User: A tryptophan lies on a strand in the site on my target, a YdhG-like domain-containing protein. How does my 63-residue minibinder meet it?

Target: MTVPAPPDHGDRSTRPNDGDVDAHLATVEPVARREDAQAVLALMREVTGAEPVLWGGSMVGFGRQPYRTADGKEREWFAVGLAARKAALTLYGLTYDGAQTDVLERLGPHTTGKGCLYLKRLSEVDLEVLRELVATAWSRNHTPD

Starting binder: QLRLEDLGPAEYAQVMMRAQDRFAERTGVYFADILTMTDPDRKAEYKAAFKEAAQEVLEEYEQ

The two are predicted to dock like this:
Amino acid sequence: MTVPAPPDHGDRSTRPNDGDVDAHLATVEPVARREDAQAVLALMREVTGAEPVLWGGSMVGFGRQPYRTADGKEREWFAVGLAARKAALTLYGLTYDGAQTDVLERLGPHTTGKGCLYLKRLSEVDLEVLRELVATAWSRNHTPD
Amino acid sequence: QLRLEDLGPAEYAQVMMRAQDRFAERTGVYFADILTMTDPDRKAEYKAAFKEAAQEVLEEYEQ
């Protein structure tokens, strides 16, 4: 009998878990996506001074950002993070509330969604601008214990 | 009763991931490649996938 995976490790979960972040990123395809994700992970680790945590099946987050949904439920999220999925490389936390619009203009090719930044290739953007985006988001979003 | 605009960052991340996966599954084209596309049929396909993903997440979070 195999032990079923804990429910917090699935792609439908938004919960943190004890999954191995480096091992997870090592499975990412294609190689270009994997290398870009590993570089973003390293950048985020350096800027935040924190250790990454796996959330659900594919989201990697740093820090903590509690929030409340309109129905009054209190929830936890991470302050900055990434997901390296086949469909896209997504960075989280950098653009909440339309923040950092002027900095984004210096970044290079990207697309934004609500709270999300999508990159095609890390080599096409200015890493120092990305570092600035992460640092500002970390300072704004992270709620220390 | 939650609406899409009431979702927090974690729920919205779920919507976006599911929409992108559905889009890729249906079209054979990844969302990241759509960044350079102007094809209105591709855009419409993504919007449909987005609506479906949003409904799914809203239903799960209302439970």

Advisor: The binder's first helix rests against that residue, target Trp77, while its loops and second helix touch the surrounding surface. Every structure and binding effect here is computed, not measured. Each step edits the parent sequence, meaning the best binder so far.

User: Do Arg18 to Ser and Asp21 to Trp reduce binding?

Advisor: Yes, predicted binding falls sharply. In the parent's first helix, Arg18 lies against the like-charged target Arg12, and Asp21 forms a salt bridge with target Arg85. The variant cannot be placed reliably. Losing that bridge may matter, but the two edits are not separated.

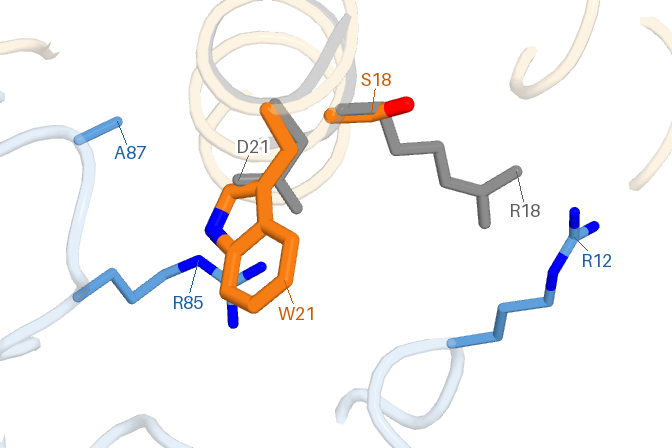
Arg18 to Ser and Asp21 to Trp, overlaid on the parent's pose, with old side chains gray, new ones orange, and target Arg12, Arg85 and Ala87 blue. Dashes in these pictures mark polar contacts in a single prediction; only those that persist from model to model count as bonds in the text.

User: Do Ala10 to Glu and Gln14 to Glu improve binding?

Advisor: No, they make predicted binding much worse. On the first helix, Ala10 nestles against target Thr14, Tyr67 and Trp77, while Gln14 hydrogen-bonds to the backbone of target Asp11. No dependable pose emerges with the glutamates, perhaps because these close quarters suit charges poorly.

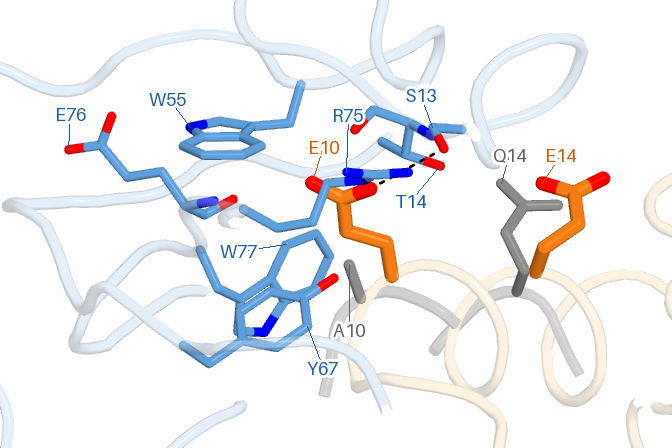
Ala10 to Glu and Gln14 to Glu near target Thr14, Tyr67 and Trp77.

User: What does Gln14 to Glu alone do to the strength of the complex?

Advisor: It weakens it in the model. Glu14 bonds to target Ser13 instead of Asp11, and binder Ala10 and Arg18 lose contacts. Glutamine's amide can donate a hydrogen bond, which glutamate probably cannot replace. The milder loss suggests that Ala10 to Glu adds harm in the previous step.

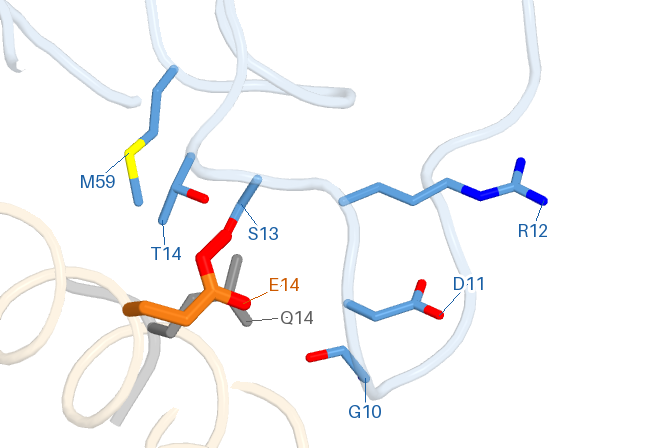
Gln14 to Glu among target Asp11, Arg12, Ser13 and Thr14.

User: Do Glu11 to His and Ala32 to Glu reduce binding?

Advisor: Yes, the predicted loss is large. The parent's helical Glu11 hydrogen-bonds to target Tyr67 and pairs with target Arg75, while its loop residue Ala32 bonds backbone to backbone with target Ala87. The variant's placement is uncertain, and either edit could be responsible.

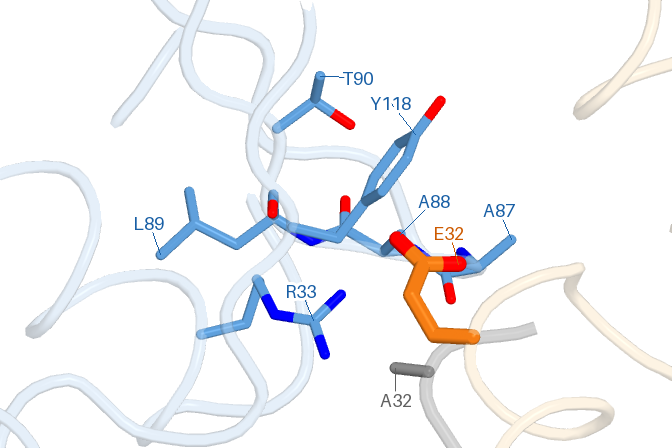
Ala32 to Glu, overlaid on the parent's pose, near target Ala87, Ala88 and Tyr118.

User: Does Tyr12 to His improve binding?

Advisor: Yes, predicted binding improves. Tyr12, on the first helix, leans on target Lys114. Histidine keeps that contact and also touches and hydrogen-bonds to target Tyr96, so its smaller polar ring seems to fit better. Binder Asp6 gains a backbone bond to target Ala70 too. His12 joins the parent sequence.

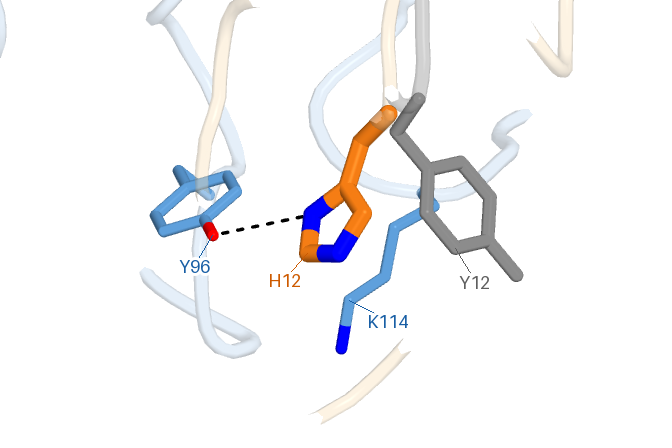
Tyr12 to His beside target Tyr96 and Lys114.

User: What do Ala32 to Val and Tyr61 to Val do to the strength of the complex?

Advisor: Nothing notable is predicted. Position 32 trades its bond to target Ala87 for contact with target Lys120. On the second helix, Val61 loses tyrosine's hydrogen bonds to target Thr69 and Asp71 but keeps a backbone bond to target Lys73. The lost bonds may be dispensable, or the edits may offset each other. Neither is kept.

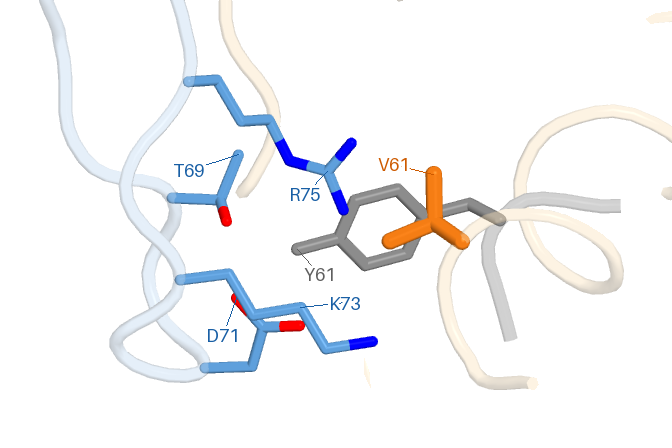
Tyr61 to Val near target Thr69, Asp71, Lys73 and Arg75.

User: Does Ala13 to Leu reduce binding?

Advisor: Yes, it greatly reduces computed binding. Both side chains reach from the first helix to target Met59, Trp77 and Tyr92, but with leucine, binder His12 loses its bond to target Tyr96. The extra bulk probably crowds a space that alanine already fills.

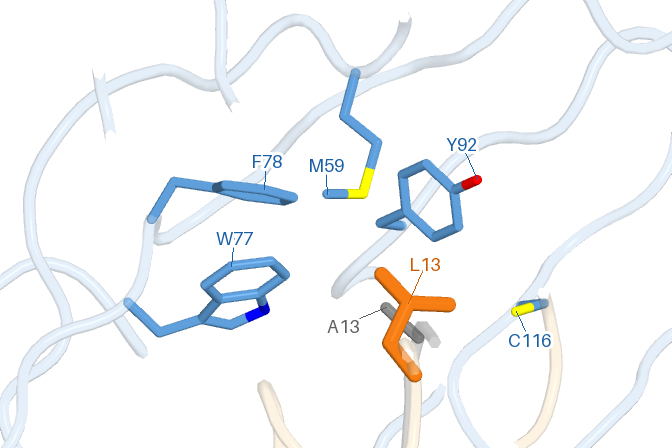
Ala13 to Leu among target Met59, Trp77 and Tyr92.

User: Does Tyr30 to Glu improve binding?

Advisor: No, the prediction is roughly neutral. The loop's tyrosine lies against target Lys86 and Ala87, which glutamate only grazes. That packing apparently contributes little, and the parent sequence stays.

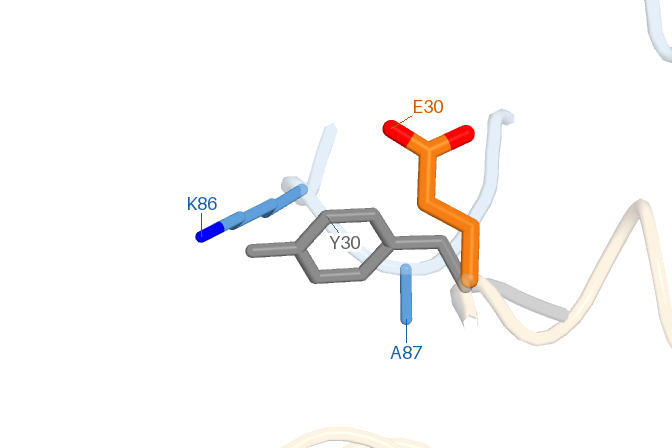
Tyr30 to Glu beside target Lys86 and Ala87.

User: What do Gln20 to Glu and Phe31 to Tyr do to the strength of the complex?

Advisor: They are predicted to strengthen it. On the first helix, Gln20 touches target Ala87 and Tyr118, whereas Glu20 forms a salt bridge with target Arg85 and a hydrogen bond with Tyr118. Loop position 31 contacts that same tyrosine with either ring. The new bonds point to glutamate, though this step does not isolate it. Both edits enter the parent sequence.

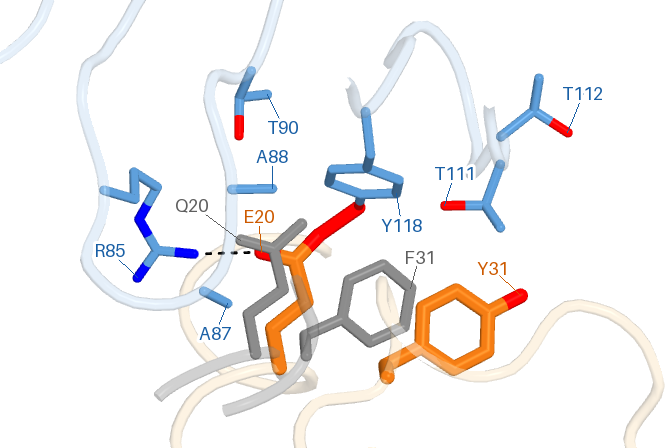
Gln20 to Glu and Phe31 to Tyr near target Arg85, Ala87 and Tyr118.

User: Does Ala32 to Val alone reduce binding?

Advisor: Yes, predicted binding drops steeply. In this parent, Ala32 touches target Tyr118 and its backbone bonds to target Thr111. Valine adds contact with target Ala87 and Ala88 but loses that bond, and binder Leu2 and Asp6 let go of the target's Ala70 and Asp71 loop. Valine's earlier neutral showing, with another parent and a partner edit, suggests its cost depends on context.

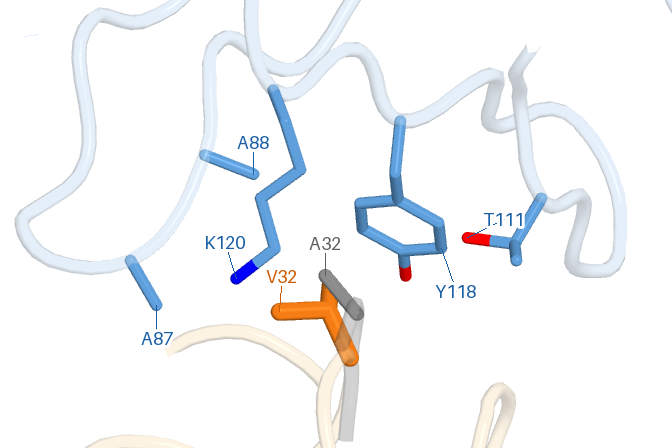
Ala32 to Val among target Ala87, Ala88, Thr111 and Tyr118.

User: Does pairing Arg26 to Gln with Ala32 to Val improve binding?

Advisor: No, modelled binding is worse. Position 26, on the first helix, has no consistent target contact with either side chain. Val32 again loses the bond to target Thr111, making it the likelier cause.

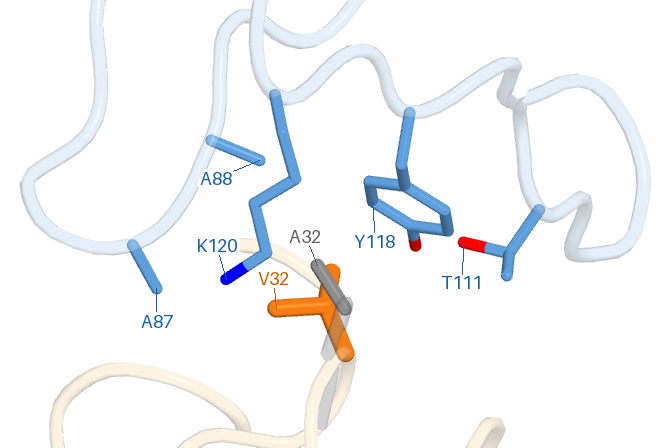
Ala32 to Val near target Ala88, Thr111 and Tyr118.

User: What do Ala32 to Val and Lys43 to Arg do to the strength of the complex?

Advisor: They weaken it greatly in the prediction. Position 43, on the second helix, makes no lasting target contact before or after. The bond from position 32 to target Thr111 disappears again, and the binder shifts. The contacts do not clearly explain why the losses with valine differ in size.

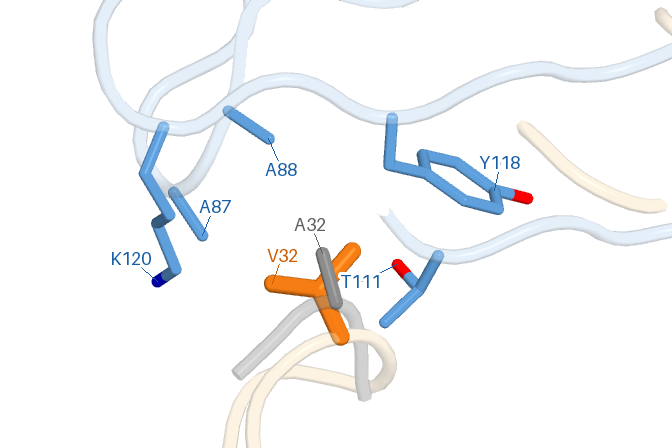
Ala32 to Val beside target Ala87, Thr111 and Tyr118.

User: Does Arg18 to Gln reduce binding?

Advisor: Yes, a large reduction is predicted. Glutamine removes the like-charge pairing with target Arg12 and bonds to its backbone, but the binder moves, and its Leu2 and Asp6 lose their contacts. Packing between the two arginines may help hold the pose despite their charges.

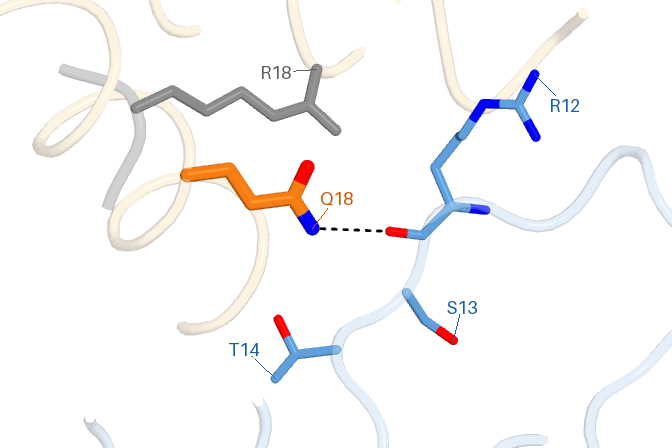
Arg18 to Gln near target Arg12, Ser13 and Thr14, with the parent overlaid on the new pose.

User: Does His12 to Phe improve binding?

Advisor: No, it makes predicted binding worse. Phenylalanine still touches target Lys114, but loses both packing and the hydrogen bond with target Tyr96. Tyrosine also lacks that bond, suggesting that histidine's ring nitrogen is particularly well placed.

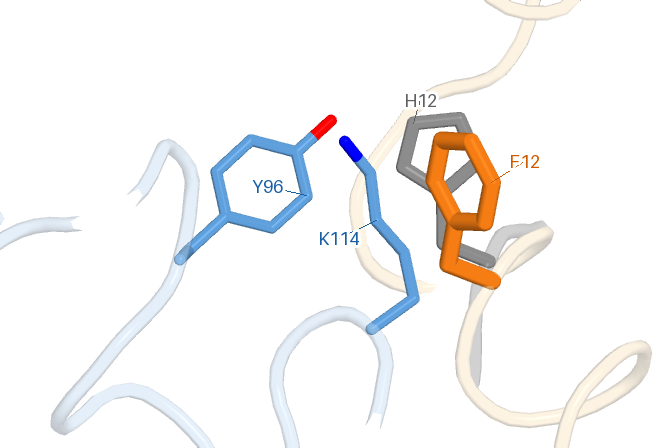
His12 to Phe beside target Tyr96 and Lys114.

User: What does Glu20 to Asp do to the strength of the complex?

Advisor: It is expected to weaken it. Aspartate keeps the salt bridge with target Arg85 but loses its hydrogen bond and packing with target Tyr118. Being one carbon shorter, it probably cannot reach both.

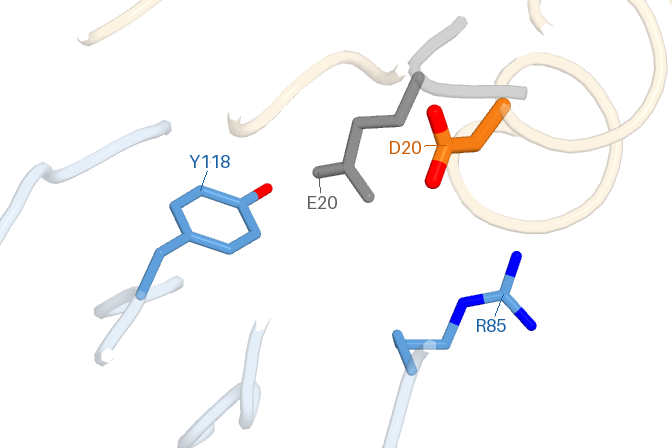
Glu20 to Asp near target Arg85 and Tyr118.

User: Do Leu35 to Met and Thr36 to Lys reduce binding?

Advisor: No, predicted binding holds. In the binder's loop, methionine keeps leucine's contact with target Thr111 and adds target His110, while position 36 finds no stable partner either way. The added contact seems to offer little, and neither edit is kept.

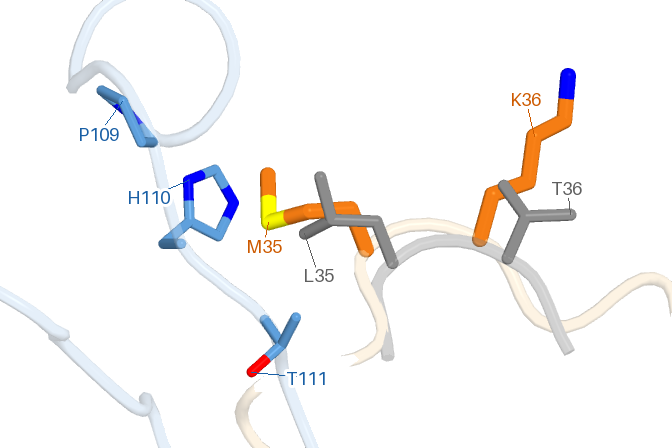
Leu35 to Met and Thr36 to Lys near target Pro109, His110 and Thr111.

User: Which design is best overall?

Advisor: The one carrying Tyr12 to His, Gln20 to Glu and Phe31 to Tyr. It is predicted to bind far better than the starting binder, with a confidently modelled interface.

Final binder: QLRLEDLGPAEHAQVMMRAEDRFAERTGVYYADILTMTDPDRKAEYKAAFKEAAQEVLEEYEQ

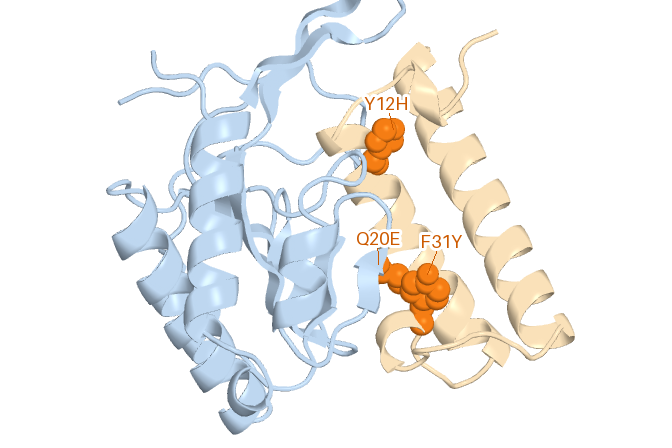
The whole final complex, with the target pale blue, the binder pale orange, and the changed side chains His12, Glu20 and Tyr31 as orange spheres.

User: What does this target want from a binder?

Advisor: The predictions favor an interface carried by the first helix, with polar groups at the right reach: histidine at 12 for target Tyr96, and glutamate at 20 spanning target Arg85 and Tyr118. They also favor a small Ala13 near target Tyr92, a neutral amide at 14, and Arg18 against target Arg12. Binder Ala10, Glu11, Asp21 and Tyr31 look worth keeping, though the evidence comes only from paired edits.

In the binder's loop, the models prefer alanine at 32, with its backbone bonded to target Thr111, while positions 30, 35 and 36 tolerate the changes tried. They disfavor extra bulk at 13, valine at 32 in the final setting, an acid at 14, a shorter acid at 20, and removing Arg18 merely because it faces a like charge.